Q: The target is a DUF5615 domain-containing protein from unclassified Halobacteriales.

Target sequence: MTGRENPISVLLDENVDRQVLAYLRAEGHEGEHVVDALDTGVEDRGDIAPYARKRDHVVVTKDTDFLAMDERNHAGVFFIDDHTLTAYEIATAIIRAVDAIGDRDSLRSVVFVDNWL

Starting nanobody, numbered sequentially along the chain: QVQLQESGGGLVQSGGSLRLSCAASRNIDDLVWMGWYRQAPGNQRELVASIDKSGKTRYVDSVKGRFTISRDIAENTVYLQMNSLNPEDTAVYYCKGIERVGAGVEYYWGKGTQVTVSS

In silico complex, binder last:
């Protein structure tokens, strides 16, 4: 439980259930929800990607604009294509993807979350 | 592989209209995102409008209210209706498509079509 070898840090988009972050933290991962991050004085929703890049966050999102974004402008994307997934399913898929991929640099591209269910 | 082919560009007077088409070689319902970019001389290529698989559209501020992106799944084509054109809209317009491949994505670009708006 504690002492995870390869923890990642995520930034959950506003349309992603906060419970995803709770499940990820229980498995030794880290992160923020965008609503909490924006309350620290970041008001520009168009700047979610620069915020994530600065903090080495993988963005967890349903927003397809992240699929079109140049990979140099973010630090990775966990994309949720199936909007019917529960918070538990989303978190479980992310945990599986991180464990299977293993290397943080390999997580700097787009990963479809539902591929890891 | 998906091949994208733009058409509908040309010369038009200020205030006029054009409709660009982007025909795909496969079912566009398989693409998770499609969009139009433009590049004027001396500028970087910029996103103009996008439409995703759910039908959600986005526009850059300079074209809102004048341009409309749409798609026709039966024709495997994405359109950009451009109204109230002005000389600042002069550019090469490119179509981009994004396909989900396994857990990741593949990107496809058309070769572009010239739009020239005379004053």
């Amino acid at each position: 439980m504690t002492g995870r070898e390869n923890p990642i840090s995520v930034l959950l988009d506003e349309n992603v259930d906060r419970q995803v972050l709770a499940y990820l933290r229980a498995e030794g991962h880290e992160g923020e929800h965008v609503v909490d991050a924006l309350d620290t004085g970041v008001e520009d929703r168009g700047d979610i990607a620069p915020y994530a890049r600065k903090r080495d966050h993988v963005v967890v999102t349903k927003d397809t604009d992240f699929l079109a974004m140049d990979e140099r402008n973010h630090a990775g994307v966990f994309f949720i294509d199936d909007h019917t997934l529960t918070a538990y399913e989303i978190a479980t898929a992310i945990i599986r993807a991180v464990d299977a991929i293993g290397d943080r640099d390999s997580l700097r591209s787009v990963v479809f979350v539902d591929n890891w269910l | 592989q998906v091949q994208l082919q733009e058409s509908g560009g040309g010369l038009v007077q200020s205030g006029g209209s054009l409709r660009l088409s982007c025909a795909a070689s496969r079912n566009i319902d398989d693409l998770v995102w499609m969009g139009w970019y433009r590049q004027a001389p001396g500028n970087q290529r910029e996103l103009v409008a996008s439409i995703d698989k759910s039908g959600k559209t986005r526009y850059v501020d300079s074209v809102k209210g004048r341009f409309t992106i749409s798609r026709d799944i039966a024709e495997n084509t994405v359109y950009l209706q451009m109204n109230s054109l002005n000389p600042e809209d002069t550019a090469v317009y490119y179509c981009k498509g994004i396909e989900r491949v396994g857990a990741g994505v593949e990107y496809y670009w058309g070769k572009g079509t010239q739009v020239t708006v005379s004053s």

All structures and binding outcomes here are computed predictions, not measurements.

What happens when the binder's Val32, in CDR1, changes to Thr?

A: The variant is predicted to bind much more weakly. Valine rests against the target's Leu67, whereas threonine only grazes Leu67 and Thr64. The two are similar in shape, so the hydroxyl may be unwelcome beside a leucine. Despite new hydrogen bonds to target Asn115, the binder loses those from Asp52 to target Thr64 and from Ala103 to the target's Phe112 backbone.

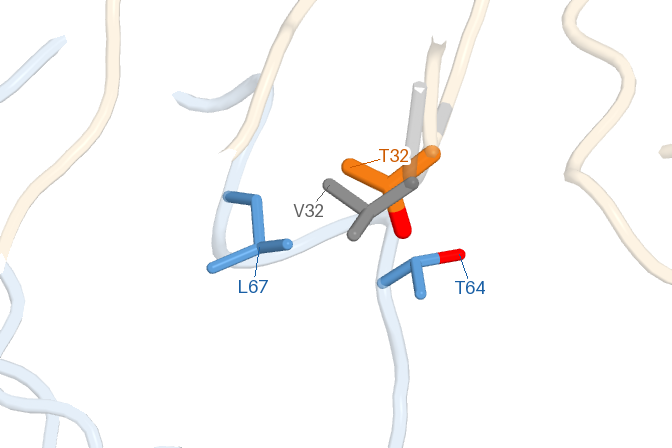
Binder Val32 to Thr near target Thr64 and Leu67, with the old side chain gray, the new one orange and target residues blue. Throughout, dashed lines are the polar contacts of just the one model drawn; only those that persist from model to model count as bonds in the text.

Q: What about Ser50 to Asn in CDR2, with Ile98 to Pro in CDR3?

A: Much weaker binding is predicted, with no reliable placement on the target. In the parent, Ser50 skims target Asp65, and Ile98 lies against target Leu67 and Ala68. Proline could distort CDR3 and remove that hydrophobic contact, but the two changes cannot be separated.

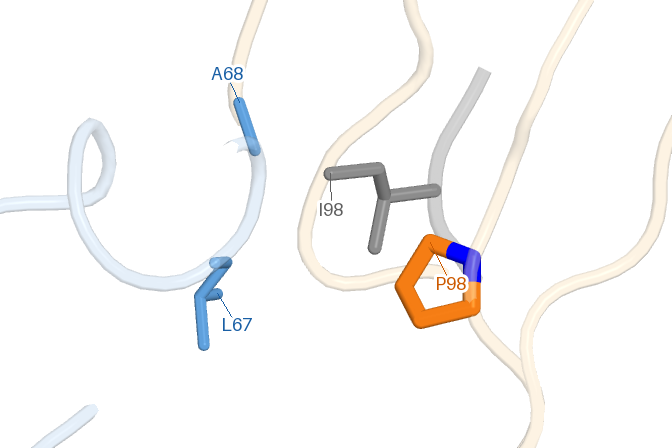
Binder Ile98 to Pro, with target Leu67 and Ala68.

Q: And Thr57 to Ile in CDR2, with Arg100 to Lys in CDR3?

A: This variant is predicted to bind more tightly and becomes the parent. Neither residue at 57 makes lasting contact with the target. Lysine gives up arginine's salt bridges to target Asp81 and Asp114, stays against Phe112 and hydrogen-bonds to Asn115, as does the binder's Gly102 backbone. The loop may sit better this way, though neither change can be credited alone.

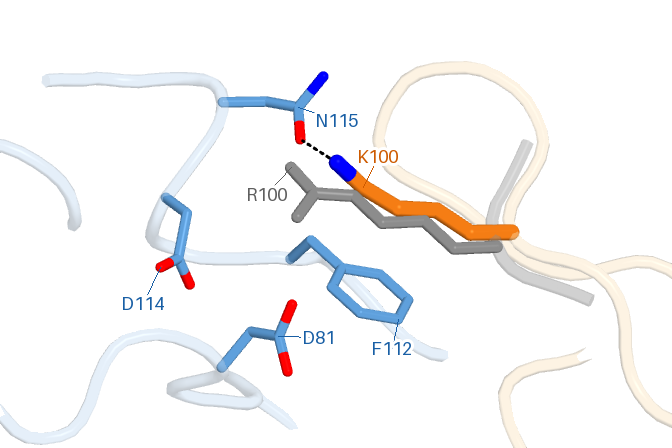
Binder Arg100 to Lys, with target Asp81, Phe112, Asp114 and Asn115.

Q: How does Ser50 to Thr fare?

A: It is predicted to bind more weakly, so serine stays. Both side chains only brush the target's Asp65, and the contacts do not explain the difference.

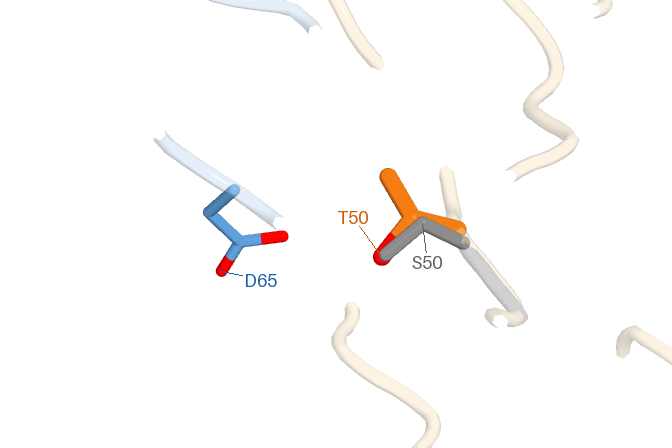
Binder Ser50 to Thr, with target Asp65.

Q: What does Ala103 to Tyr do in CDR3?

A: The prediction is tighter binding, and tyrosine is carried forward. Alanine touches the target's Asn115 and forms a backbone-to-backbone hydrogen bond with Phe112. Tyrosine keeps both and also reaches target Ile101, Val111 and Trp116. Its large ring probably covers a hydrophobic patch that a methyl group leaves exposed.

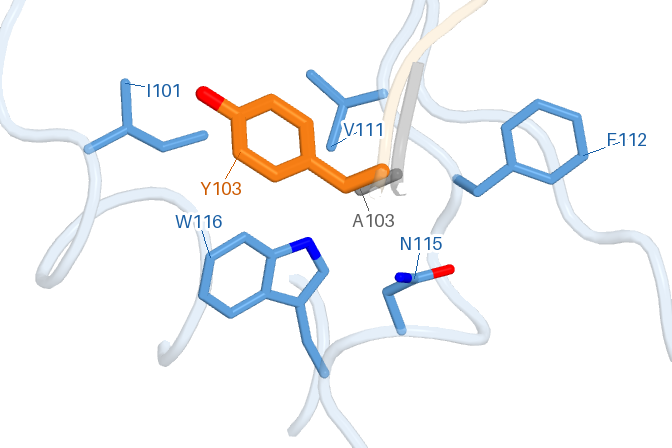
Binder Ala103 to Tyr, with target Ile101, Val111, Phe112, Asn115 and Trp116.

Q: What comes of Ile98 to Val with Tyr107 to His, both in CDR3?

A: Together they are predicted to bind more tightly, giving a new parent. Valine retains isoleucine's contacts with target Leu67 and Ala68. Histidine preserves tyrosine's hydrogen bond to the Leu67 backbone and adds contact with Ala68. Elsewhere, the binder's Trp33 gains a hydrogen bond to target Asp65, and its Arg58 pairs with target Asp63. The smaller side chains may let the surfaces settle together, but their separate contributions are unknown.

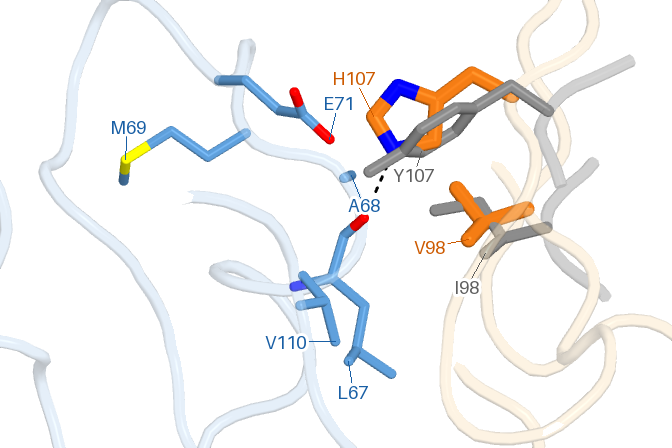
Binder Tyr107 to His and Ile98 to Val, with target Leu67, Ala68, Met69, Glu71 and Val110.

Q: Suppose Val98 goes to Ala, and Gly104 in CDR3 to Ser?

A: That pair is expected to bind much more weakly. Alanine still meets target Ala68 but falls short of Leu67. Glycine skims target Val110 and Phe112, serine only Phe112. The binder's Lys100 also loses its bond to target Asn115, and Tyr103 leaves target Ile101 and Val111. Lost hydrophobic bulk at 98 or lost flexibility at 104 could be responsible.

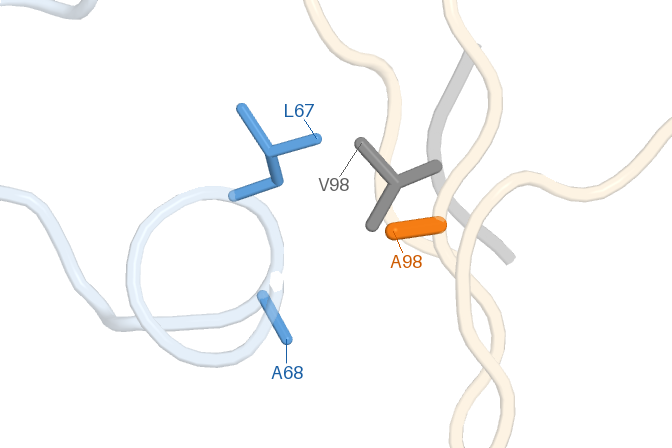
Binder Val98 to Ala, with target Leu67 and Ala68.

Q: And Val32 to Ile alongside Val98 to Ala?

A: Binding is predicted to be far weaker than the parent's. Isoleucine keeps valine's contact with target Leu67, but Ala98 has only a glancing hold on Leu67 and Ala68. The binder's Tyr103 loses target Ile101 and Val111, along with its backbone bond to Phe112. Extra bulk at 32 does not appear to make up for less at 98.

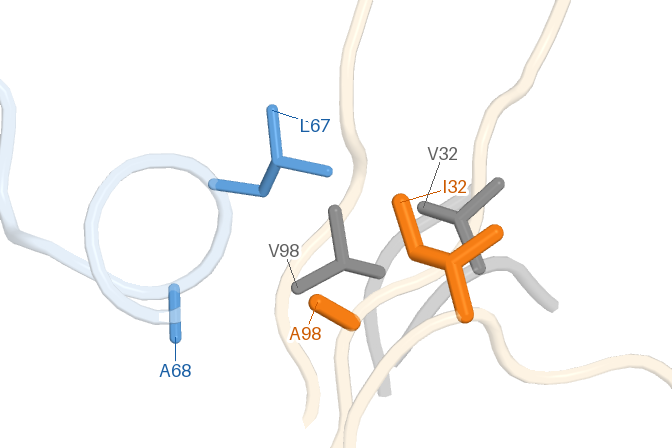
Binder Val32 to Ile and Val98 to Ala, with target Leu67 and Ala68.

Q: What about Val32 to Gly, with Gly102 to Arg in CDR3?

A: This variant is predicted to bind much more weakly. Without a side chain, position 32 loses target Leu67 and just grazes Thr64. Arg102, like the glycine, hardly meets target Asn115. The binder's Lys100 trades its Asn115 bond for a salt bridge to target Asp81, while Tyr103 slips off target Ile101 and Val111. Either change might displace CDR3.

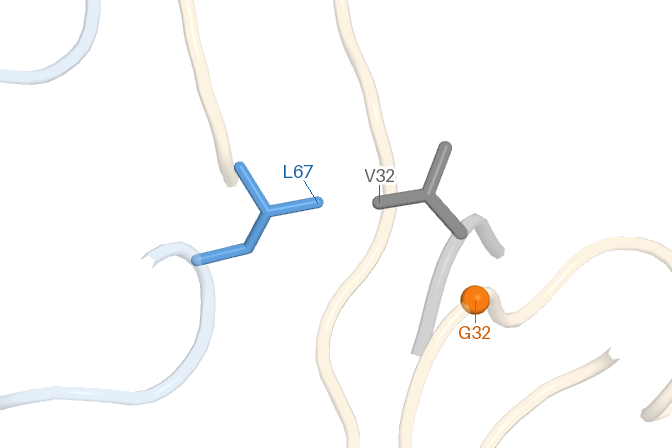
Binder Val32 to Gly, with target Leu67.

Q: How does Val32 to Thr do when paired with Lys100 to Arg?

A: Weaker binding is predicted. Here threonine keeps the contact with target Leu67. Arginine maintains lysine's contacts with target Phe112 and Asn115 and adds salt bridges to Asp81 and Asp114. However, the binder's Tyr103 loses target Ile101, Val111 and the Phe112 backbone bond, which the charge pairs seemingly cannot offset.

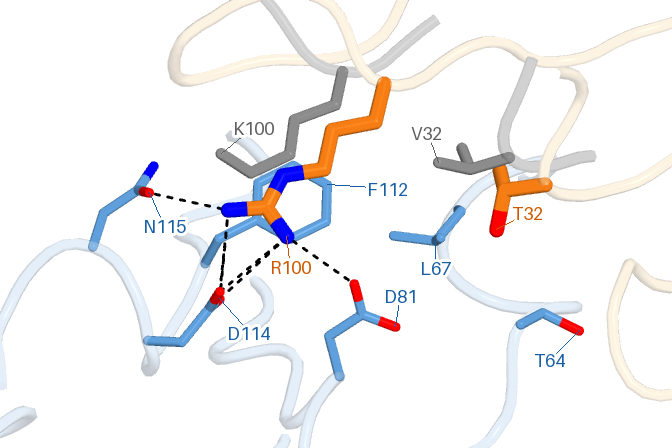
Binder Lys100 to Arg and Val32 to Thr, with target Thr64, Leu67, Asp81, Phe112, Asp114 and Asn115.

Q: What follows from Tyr103 to Phe with Gly104 to Ala?

A: The variant is predicted to bind far more weakly. Phenylalanine retains only target Asn115, giving up Ile101, Val111, Trp116 and the Phe112 backbone bond. Ala104 brushes Phe112 but no longer target Val110, which the binder's Val105 also loses. The missing hydroxyl may matter, or the loop may need a backbone shape that glycine adopts more easily than alanine.

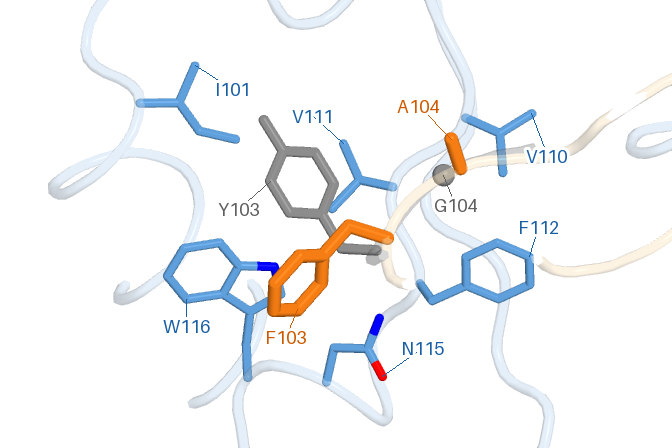
Binder Tyr103 to Phe and Gly104 to Ala, with target Ile101, Val110, Val111, Phe112, Asn115 and Trp116.

Q: What if Trp33, in CDR1, becomes Leu?

A: Leucine is predicted to bind more weakly. Tryptophan covers target Thr64 and Ala68 and hydrogen-bonds to Asp65, whereas leucine touches Leu67 and Ala68 and has no side-chain donor. The binder's Tyr37 gains a bond to the Ala68 backbone, but its Lys96 loses one, Arg58 loses target Asp63 and Val98 loses Leu67. Tryptophan's broad ring and NH group probably suit this partly polar helix better.

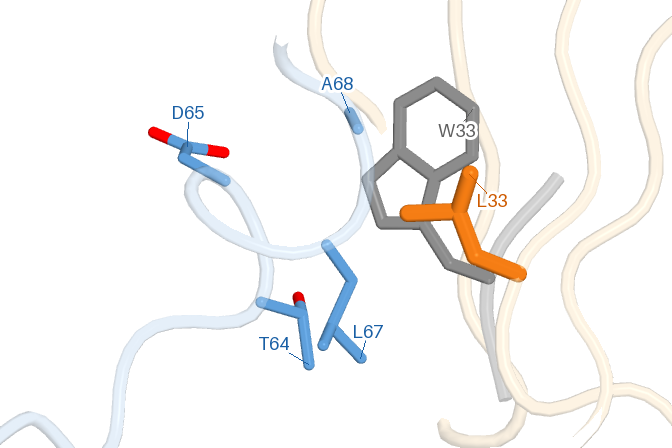
Binder Trp33 to Leu, with target Thr64, Asp65, Leu67 and Ala68.

Q: And Lys100 to Arg with Tyr103 to Ala?

A: The pair is expected to bind more weakly. Arginine keeps target Phe112 and Asn115 and adds the salt bridges to Asp81 and Asp114. Alanine only skims target Val110, Phe112 and Asn115, without tyrosine's hydrophobic contacts or backbone bond. Losing the ring is the likely cost, since adding it alone improves the prediction.

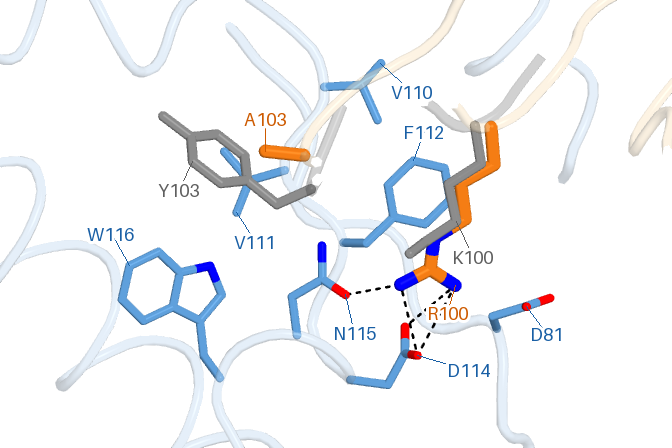
Binder Tyr103 to Ala and Lys100 to Arg, with target Asp81, Val110, Val111, Phe112, Asp114, Asn115 and Trp116.

Q: What does Val32 to Ile do by itself?

A: It is predicted to bind much more weakly. Isoleucine keeps target Leu67 and even reaches Phe79, yet the binder's Lys100 loses its bond to target Asn115, and Tyr103 loses target Ile101 and Val111. One extra carbon may be enough to push CDR3 out of place. Taken with threonine and glycine, this suggests that both size and nonpolar character matter at 32.

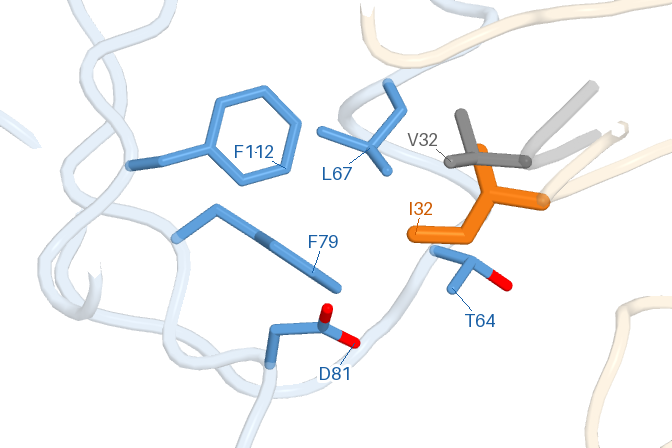
Binder Val32 to Ile, with target Thr64, Leu67, Phe79, Asp81 and Phe112.

Q: What about Leu31 to Phe in CDR1, with Tyr103 to Ala?

A: The prediction is much weaker binding. Neither residue at 31 holds a contact with the target. Ala103 loses target Ile101 and Trp116 and merely brushes Val110, Val111, Phe112 and Asn115. The missing tyrosine probably contributes, and the contacts leave any role for Phe31 unexplained.

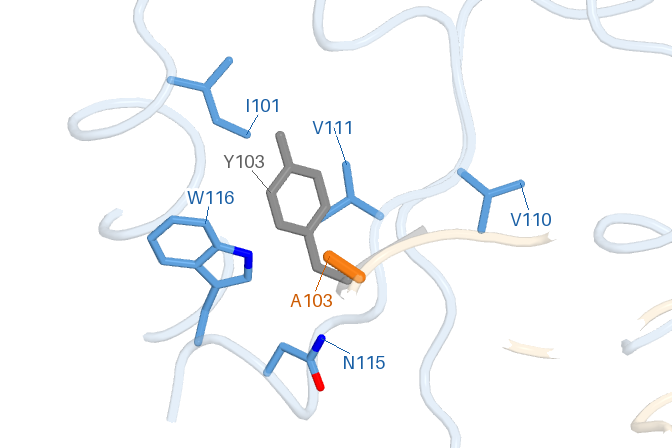
Binder Tyr103 to Ala, with target Ile101, Val110, Val111, Asn115 and Trp116.

Q: How about Lys56 to Glu in CDR2, with Lys100 to Leu?

A: This variant is predicted to bind far more weakly, and its position on the target is too uncertain to assign contacts. In the parent, Lys56 grazes target Asp63, while Lys100 lies against target Phe112 and bonds to Asn115. Glutamate could repel Asp63, and leucine's side chain cannot hydrogen-bond. Both changes also make the binder less positive near acidic target residues, so either could be responsible.

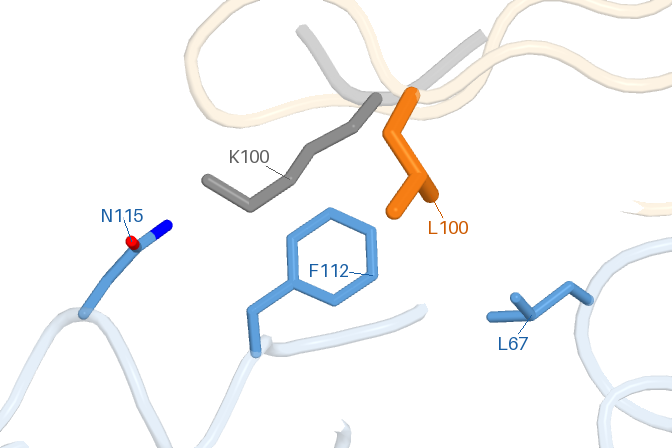
Binder Lys100 to Leu, with target Leu67, Phe112 and Asn115.

Q: Which design comes out best overall?

A: The one combining Thr57 to Ile, Ile98 to Val, Arg100 to Lys, Ala103 to Tyr and Tyr107 to His. It is predicted to bind much more tightly than the start, with a confidently modelled interface.

Final sequence: QVQLQESGGGLVQSGGSLRLSCAASRNIDDLVWMGWYRQAPGNQRELVASIDKSGKIRYVDSVKGRFTISRDIAENTVYLQMNSLNPEDTAVYYCKGVEKVGYGVEHYWGKGTQVTVSS

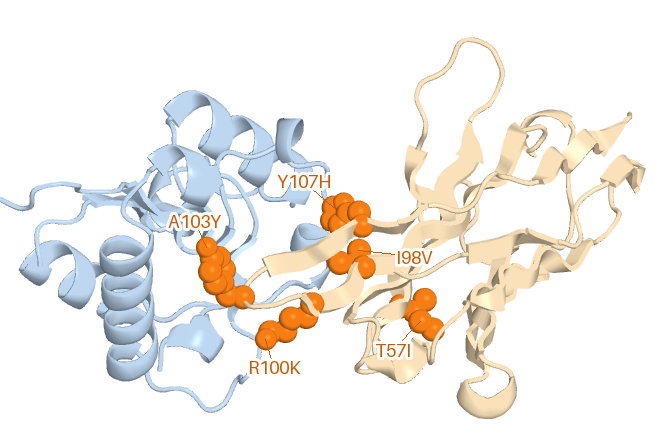
The whole final complex, with the target pale blue, the binder pale orange and side chains that differ from the start as orange spheres.

Q: What does this target want from a binder?

A: The predictions favor holding two areas at once. Around the target helix bearing Leu67 and Ala68, they favor compact hydrophobic side chains, with valine at binder positions 32 and 98, plus tryptophan at 33. The binder's Lys96 and His107 donate hydrogen bonds to the target backbone there, Asp52 bonds to target Thr64, and Arg58 pairs with target Asp63 and Asp65.

Along the target's Val110 to Phe112 strand, they favor tyrosine at binder position 103, the only change that improves the prediction on its own. Its ring meets target Ile101, Val111, Asn115 and Trp116 while its backbone bonds to Phe112. The binder's Lys100 adds a polar link to Asn115, and its Val105 spans target Leu67, Val110 and Phe112.

The predictions argue against a larger or polar residue at binder position 32, leucine at 33, threonine at 50 and alanine at 103. Judging only from paired changes, also avoid glycine at 32, alanine or proline at 98, replacing the glycines at 102 and 104, and removing positive charge at 56 and 100. Extra salt bridges or hydrophobic contacts do not appear worth having when Tyr103 loses its place.